# Varying a minibinder against tubulin-specific chaperone A

The target was tubulin-specific chaperone A from Pezizales, possibly a single domain of it: MPPPSALDIRTSSVVRLIKEESSYHKELASAKKSLEKMLAGEEPDEYELRQQRKVVEETKAMIPEVRTRLQTALEALKFQLELQKSPESEPAQCKEKAQKAIDDAQKLLGEALE

The starting design was a 63-residue minibinder: QFSFLRRYISRIQDEIDILRAELYEAAAERARGGDDDDDEDERTDAQIAALEARIAALERLLQ

The predicted pose of the binder on its target:
């Protein structure tokens, strides 16, 4: 297989980071639900509560960090796509994938953090 | 908890992506400019080799 183009590489990086951030949001929601369940029980184990609160806080901290990296990758992809406006520069499918990744990243980055 | 390891792996992937994009651009430049300037071709070949070596080193860290 030929090596991927710079446009494909930039697209894949954005897609990877979108998936990473989305995964942290799901993990954070699950960790918060587990904590709520522990707090609803009678006499919850204080040690287990402390560990679960730590999981929640650590997961929550990963989101701003990955969003910064996603913003950087997004700007690089937008720049690469502008360089390749000519129809002959890249296949239309690659440009469509790049634009979709841009739209998805902008949507995700536009959502408020909890 | 594996949060440090996940961050480490993800940051290495970021760097690999940057280097691969640079490698693609250097390879494309080499293909375009190879007819005119032997000194520039040698410099571009050295740049390509350095990028390949750096990428390989980072990929070994992900094993």
């Amino acid at each position: 297989m030929p090596p991927p183009s710079a446009l494909d590489i930039r697209t894949s990086s954005v897609v990877r980071l979108i998936k990473e951030e989305s995964s942290y949001h799901k993990e954070l929601a699950s960790a918060k639900k587990s904590l709520e369940k522990m707090l609803a029980g009678e006499e919850p184990d204080e040690y287990e509560l402390r560990q679960q609160r730590k999981v929640v806080e650590e997961t929550k901290a990963m989101i701003p960090e990955v969003r910064t990296r996603l913003q950087t990758a997004l700007e690089a992809l937008k720049f690469q796509l502008e360089l390749q406006k000519s129809p002959e520069s890249e296949p239309a499918q690659c440009k469509e994938k790049a634009q979709k990744a841009i739209d998805d990243a902008q949507k995700l980055l536009g959502e408020a953090l909890e | 908890q594996f949060s440090f390891l996940r961050r480490y792996i993800s940051r290495i992937q970021d760097e690999i992506d940057i280097l691969r994009a640079e490698l693609y651009e250097a390879a494309a430049e080499r293909a375009r400019g190879g007819d005119d300037d032997d000194d520039e071709d040698e410099r571009t070949d050295a740049q390509i080799a350095a990028l390949e070596a750096r990428i390989a080193a980072l990929e070994r860290l992900l094993q």

The binder's first helix lay along a mostly helical site. In the middle were the target's positively charged Arg16 and Arg69, near its acidic Glu20 and Glu65. The target's Tyr24, Glu27 and Met62 lay toward one end, and its Ser5, Ala6 and Ile9 toward the other. All structures, and all verdicts on binding, came from computation rather than measurement.

Each variant was made from the working design, the best so far, and compared with it. Changed residues were always the binder's, and lay in its first helix unless noted.

## Arginine 6 to alanine, glutamate 25 to lysine

Arg6 had packed on the target's Tyr24 and formed a salt bridge with its Glu27, while Glu25 grazed its Gln80. Changing them to alanine and lysine was predicted to be harmful, and no reliable binding pose emerged. Either the shortened side chain or the reversed charge could have been responsible.

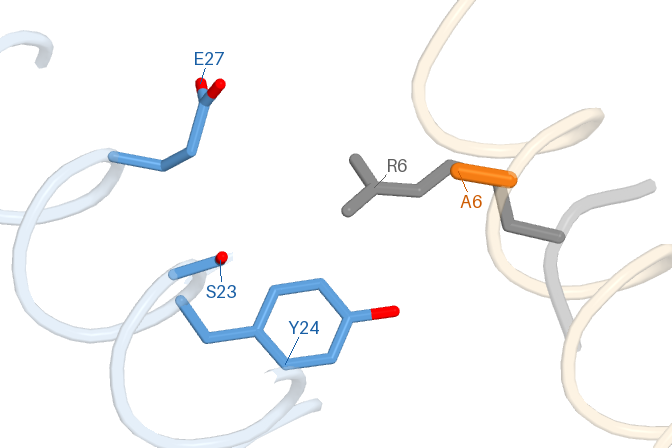
Arginine 6 to alanine near the target's Tyr24 and Glu27, with the old side chain gray, the new one orange and target residues blue. The close-ups each come from a single predicted structure, whose polar contacts are dashed; the text goes by what most predictions agree on, which may be fewer bonds.

## Isoleucine 12 to threonine, glutamine 13 to leucine

Ile12, with no lasting target contact, became threonine, and Gln13, which rested on the target's Arg16, became leucine. The pair was predicted to be harmless but brought no gain, so it was not kept. Thr12 made no steady contact either, and Leu13 still packed on Arg16, suggesting that this contact did not need glutamine's amide.

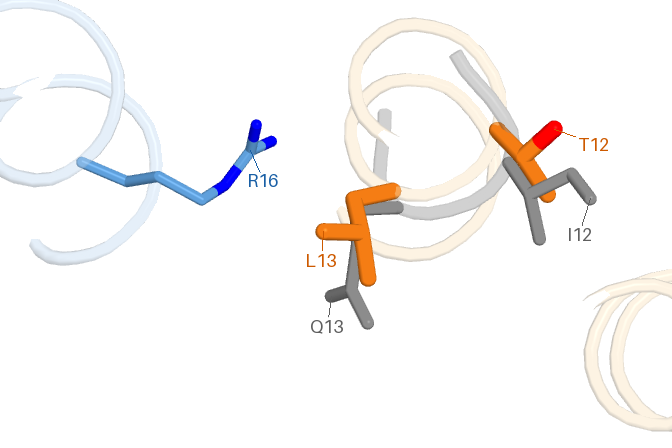
Glutamine 13 to leucine and isoleucine 12 to threonine, with the target's Arg16.

## Alanine 21 to lysine

Lysine replaced Ala21, which had brushed the target's Ile9 and Arg10. The change was predicted to be harmful, leaving the binder's placement uncertain. A long, positive side chain may have been crowded there or repelled by that arginine.

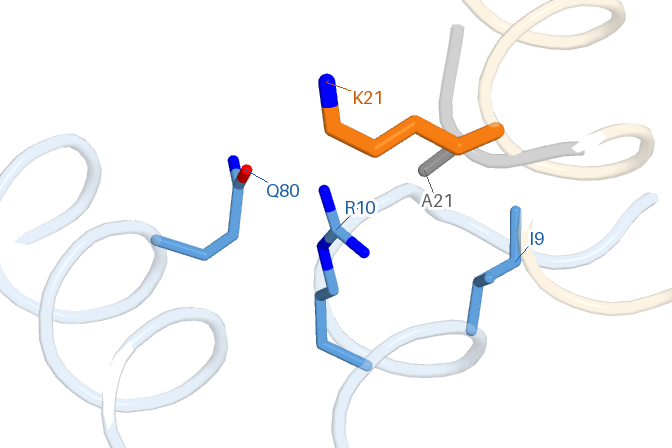
Alanine 21 to lysine beside the target's Ile9, Arg10 and Gln80.

## Aspartate 17 to alanine, arginine 20 to valine

Asp17 had packed against and hydrogen-bonded to the target's Ser13, and formed a salt bridge with its Arg16. Arg20 lay on the target's Ile9. Substituting alanine and valine was predicted to be very harmful, with no dependable pose. Alanine could supply neither polar interaction, though valine's shorter reach may also have mattered.

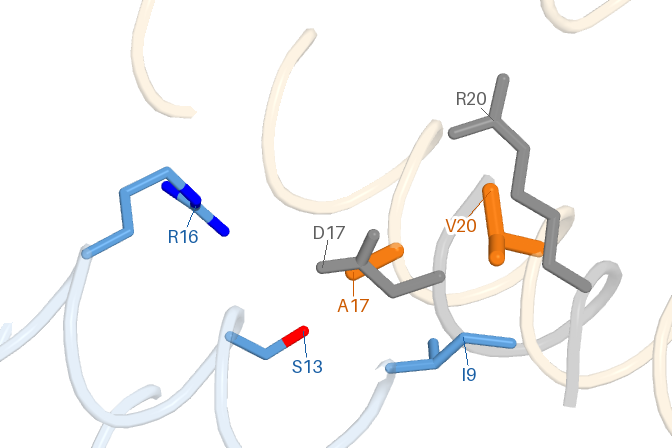
Aspartate 17 to alanine and arginine 20 to valine, with the target's Ile9, Ser13 and Arg16.

## Aspartate 17 to methionine, arginine 20 to lysine

The same residues, contacting the target's Ser13, Arg16 and Ile9, now became methionine and lysine. This too was predicted to be harmful, and the pose was unresolved. Lysine retained arginine's charge and much of its length, making the lost carboxylate the likelier cause.

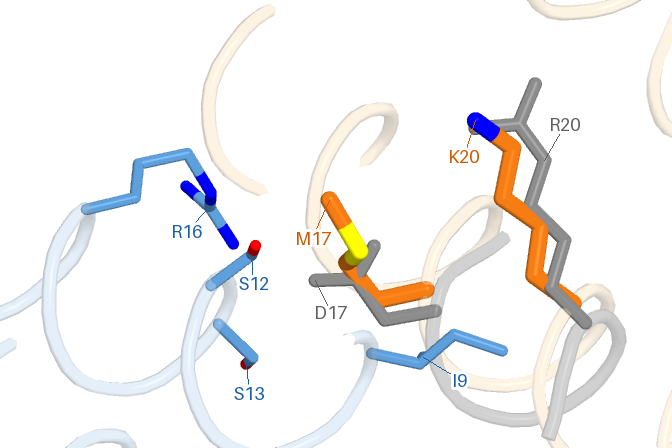
Aspartate 17 to methionine and arginine 20 to lysine, with the target's Ile9, Ser13 and Arg16.

## Tyrosine 24 to lysine

The binder's Tyr24, which covered the target's Ser5 and Ala6, became lysine. Predicted to be harmful, the change left no trustworthy pose. A broad ring probably suited these small residues better than a flexible, charged chain.

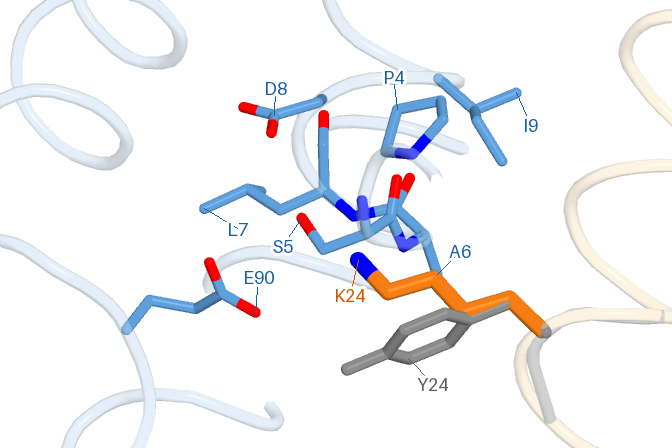
Tyrosine 24 to lysine, overlaid on the earlier pose near the target's Pro4, Ser5 and Ala6.

## Glutamine 1 to tyrosine, arginine 6 to tyrosine

Gln1, in the loop at the binder's tip, had skimmed the target's Val55 and Glu58, while Arg6 met its Tyr24 and Glu27. Tyrosine at both positions was predicted to be harmful. With no clear pose, neither ring could be singled out.

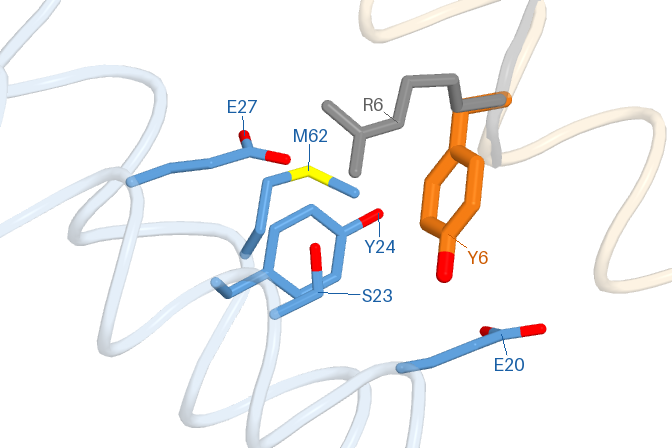
Arginine 6 to tyrosine, overlaid on the earlier pose near the target's Tyr24, Glu27 and Met62.

## Glutamine 13 to lysine, isoleucine 18 to glutamate

Lysine replaced Gln13, which lay on the target's Arg16, and glutamate replaced Ile18, which only just reached its Arg10. Together they were predicted to be helpful, and this became the working design. Lys13 kept the packing, Glu18 formed a salt bridge with the target's Arg10, and the binder's Ser3 now touched the target's Met62. The new charge pair was a plausible reason, although neither change was tested alone.

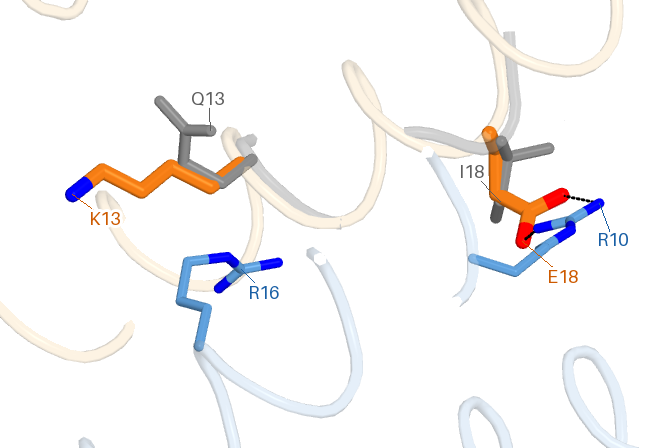
Glutamine 13 to lysine and isoleucine 18 to glutamate, with the target's Arg10 and Arg16.

## Leucine 23 to alanine, alanine 27 to arginine

Neither Leu23 nor Ala27 had steadily touched the target. Changing them to alanine and arginine was predicted to be helpful, and both were carried forward. The new residues made no steady contact either. Elsewhere, the binder's Ala21 settled on the target's Arg10 and its Glu25 hydrogen-bonded to the target's Gln80, while its Arg6 left the target's Tyr24. The helix may have shifted slightly, but no direct contact explained the gain.

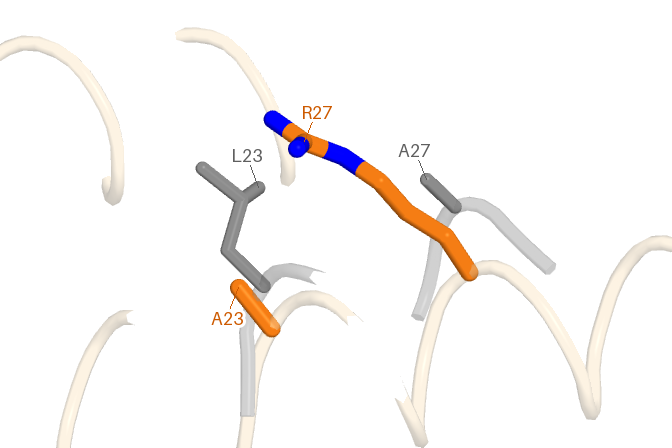
Leucine 23 to alanine and alanine 27 to arginine, with no target residue close enough to draw.

## Arginine 6 to phenylalanine, lysine 13 to tryptophan

Phenylalanine replaced Arg6, still paired with the target's Glu27, and tryptophan replaced Lys13, which rested on its Arg16. The combination was predicted to be severely harmful and gave no convincing pose. Either ring might have fitted poorly, tryptophan being especially bulky.

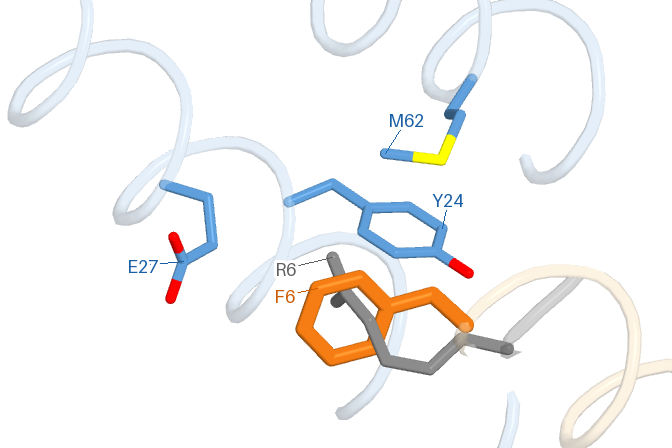
Arginine 6 to phenylalanine near the target's Tyr24, Glu27 and Met62.

## Serine 10 to arginine, arginine 20 to methionine

Ser10 had hydrogen-bonded to the target's Arg16, Glu20 and Arg69, with backbone atoms also involved in bonds to the arginines. It became arginine, while Arg20, on the target's Ile9, became methionine. The result was predicted to be very harmful, with no settled pose. An arginine at position 10 would probably have crowded and repelled the target's arginines, though methionine could have contributed.

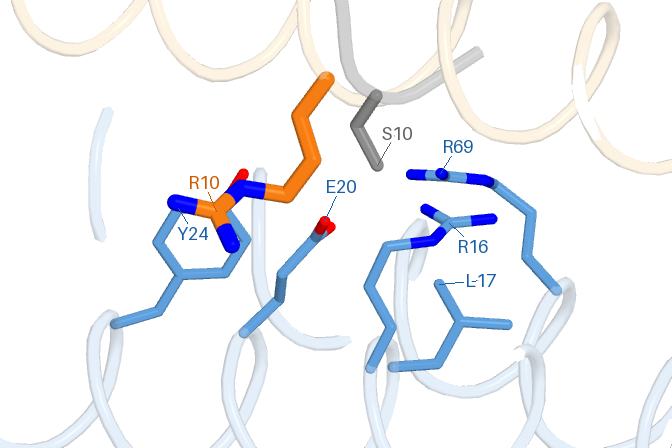
Serine 10 to arginine, overlaid on the earlier pose among the target's Arg16, Glu20 and Arg69.

## Serine 10 to aspartate, arginine 20 to leucine

Aspartate next took Ser10's place among the target's Arg16, Glu20 and Arg69, and leucine took Arg20's place on its Ile9. Again the pair was predicted to be strongly harmful, and placement was unreliable. An acid might seem to suit two arginines, but it would also have faced the target's Glu20. Leucine's share remained unknown.

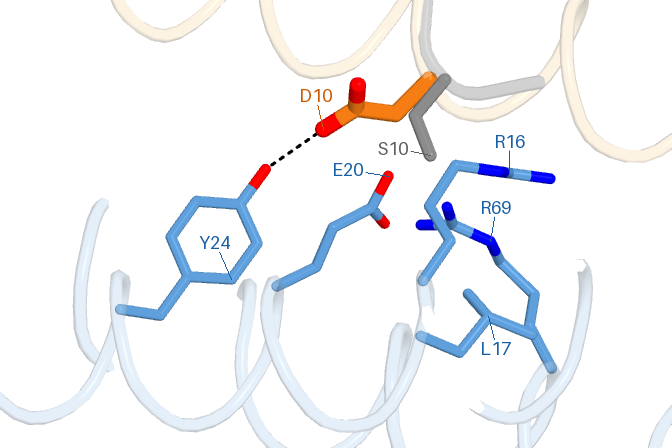
Serine 10 to aspartate among the target's Arg16, Glu20 and Arg69.

## Aspartate 14 to glutamine

Asp14 had formed salt bridges with the target's Arg16 and Arg69. Glutamine there was predicted to be highly harmful, yielding no credible pose. Being both neutral and longer, it could have failed through charge, geometry or both.

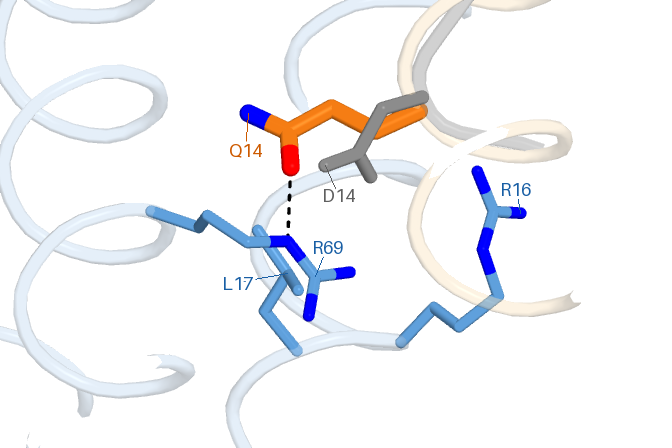
Aspartate 14 to glutamine beside the target's Arg16, Leu17 and Arg69.

## Lysine 13 to phenylalanine, aspartate 17 to leucine

Lys13, lying on the target's Arg16, became phenylalanine, and Asp17, bonded to its Ser13 and Arg16, became leucine. These changes were predicted to be very harmful, and the pose was lost. As with alanine and methionine, a nonpolar residue at 17 could not replace aspartate's bonds, but the ring at 13 was also suspect.

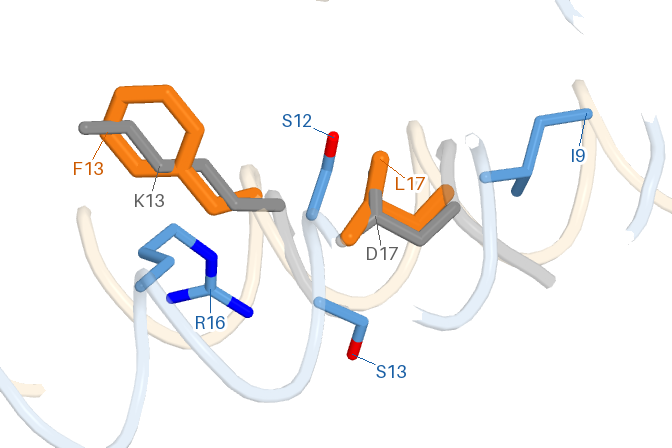
Aspartate 17 to leucine and lysine 13 to phenylalanine, with the target's Ile9, Ser13 and Arg16.

## Serine 10 to alanine, arginine 20 to phenylalanine

Alanine replaced Ser10, the partner of the target's Arg16, Glu20 and Arg69, and phenylalanine replaced Arg20 on its Ile9. The variant was predicted to be severely harmful and had no reliable pose. Alanine would hardly have been too large, which suggested that serine's hydroxyl mattered. However, every change at 10 had come with a nonpolar residue at 20.

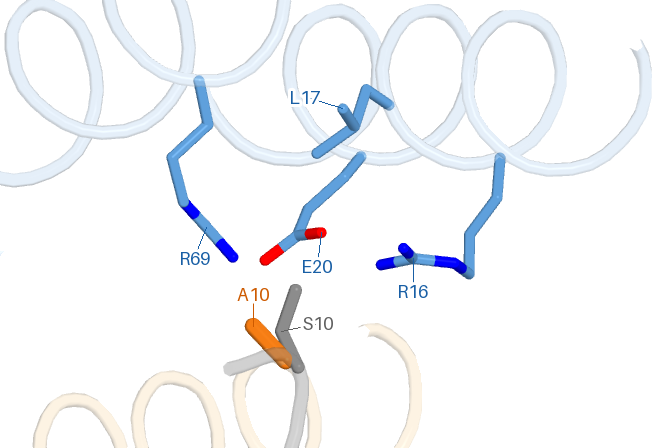
Serine 10 to alanine among the target's Arg16, Glu20 and Arg69.

## Arginine 20 to lysine

Arg20, packed on the target's Ile9, became lysine with no accompanying change. This was predicted to be harmless, and the working design stayed as it was. Lys20 preserved the contact, probably through its similar hydrocarbon stem. That pointed further toward methionine 17 as the earlier problem, although the surrounding design had since changed.

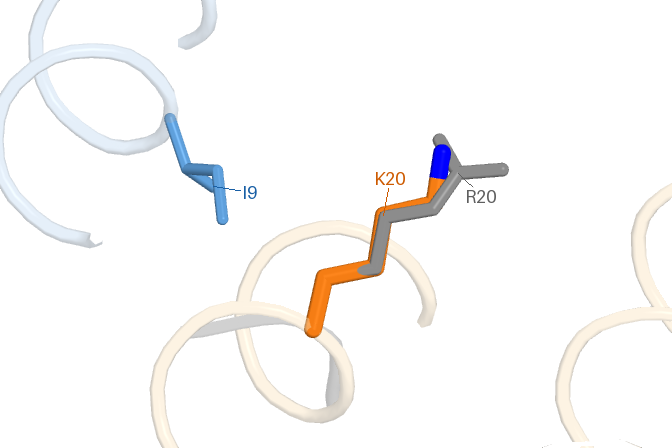
Arginine 20 to lysine against the target's Ile9.

## Aspartate 14 to glutamate

Glutamate replaced Asp14 between the target's Arg16 and Arg69, keeping the charge while adding one methylene group. It was predicted to be very harmful, with no dependable pose. Charge alone was apparently insufficient: both glutamate and glutamine may have been too long for this spot.

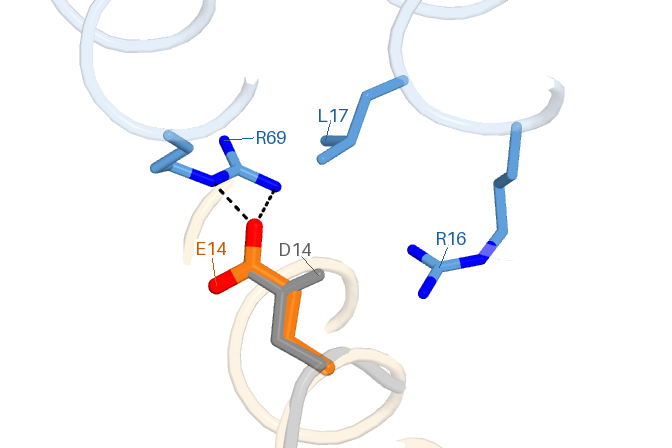
Aspartate 14 to glutamate beside the target's Arg16, Leu17 and Arg69.

## Arginine 6 to tyrosine, lysine 13 to arginine

Tyrosine replaced Arg6, the partner of the target's Glu27, and arginine replaced Lys13 on its Arg16. The pair was predicted to be harmless, though no improvement, and was set aside. Arg13 kept the packing, whereas Tyr6 made no steady contact. The salt bridge therefore seemed dispensable here, so the earlier setbacks involving position 6 may have reflected the accompanying changes or the earlier background.

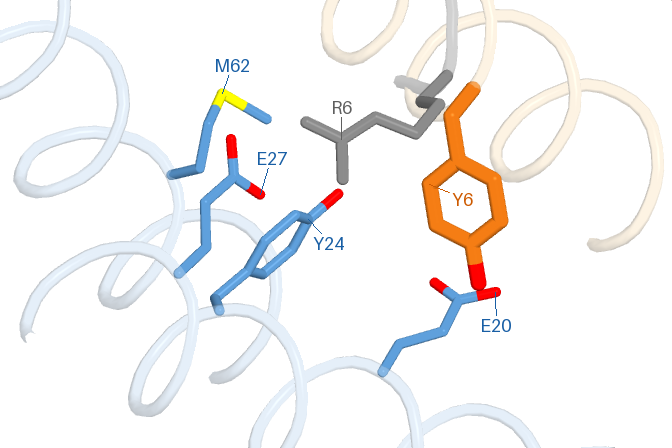
Arginine 6 to tyrosine near the target's Glu20, Tyr24, Glu27 and Met62.

## Serine 3 to isoleucine

Ser3, which had packed only on the target's Met62, became isoleucine. The change was predicted to be very helpful and was kept. Ile3 packed against the target's Tyr24, Glu58, Thr59 and Met62. The binder's Phe4 also gained contact with the target's Glu58, and its Ala21 with the target's Ile9. The branched, hydrophobic side chain probably filled a partly nonpolar hollow that serine had left open.

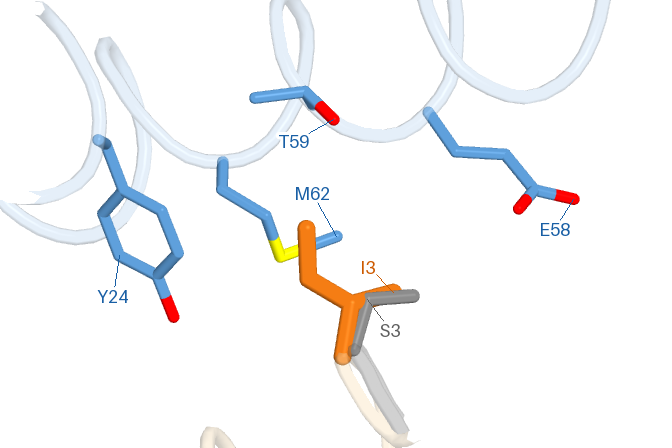
Serine 3 to isoleucine among the target's Tyr24, Glu58, Thr59 and Met62.

## The resulting design

That last variant was the best overall: QFIFLRRYISRIKDEIDELRAEAYEARAERARGGDDDDDEDERTDAQIAALEARIAALERLLQ

It carried serine 3 to isoleucine, glutamine 13 to lysine, isoleucine 18 to glutamate, leucine 23 to alanine and alanine 27 to arginine. It was predicted to bind far better than the starting design, with a confidently modelled interface.

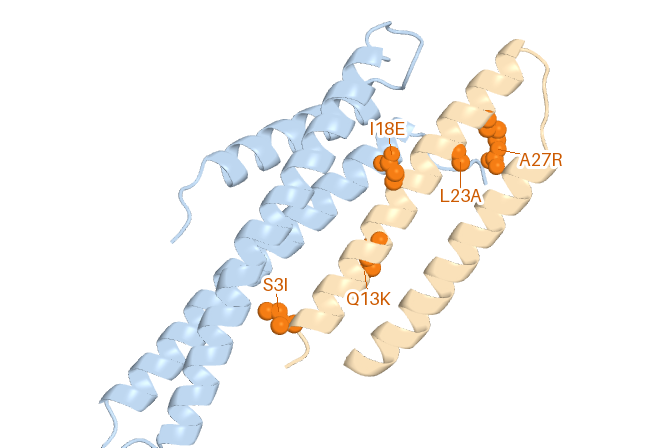
The final complex, with the target pale blue, the binder pale orange and side chains that differ from the start as orange spheres.

## What the target wanted from a binder

The predictions favored a precise polar center with packing at both ends. The clearest central requirement was binder Asp14, against the target's Arg16 and Arg69, where even close relatives were heavily penalized. Binder Ser10 and Asp17 also appeared worth keeping for their hydrogen bonds and Asp17's salt bridge, though they were only changed in pairs.

At one end, the predictions favored hydrophobic isoleucine at binder position 3, against the target's Tyr24 and Met62. At the other, they favored small alanine at 21 and aromatic tyrosine at 24 over lysine. Glutamate at 18, facing the target's Arg10, belonged to a helpful pair, as did alanine at 23 and arginine at 27.

Binder position 20 accepted arginine or lysine, position 13 accepted glutamine, leucine, lysine or arginine, and position 6 could forgo its salt bridge. The predictions argued most clearly against lengthening the side chain at 14 or placing lysine at 21 or 24. Less certainly, they disfavored replacing Ser10, aromatic rings at 13, and nonpolar residues at 17 or 20.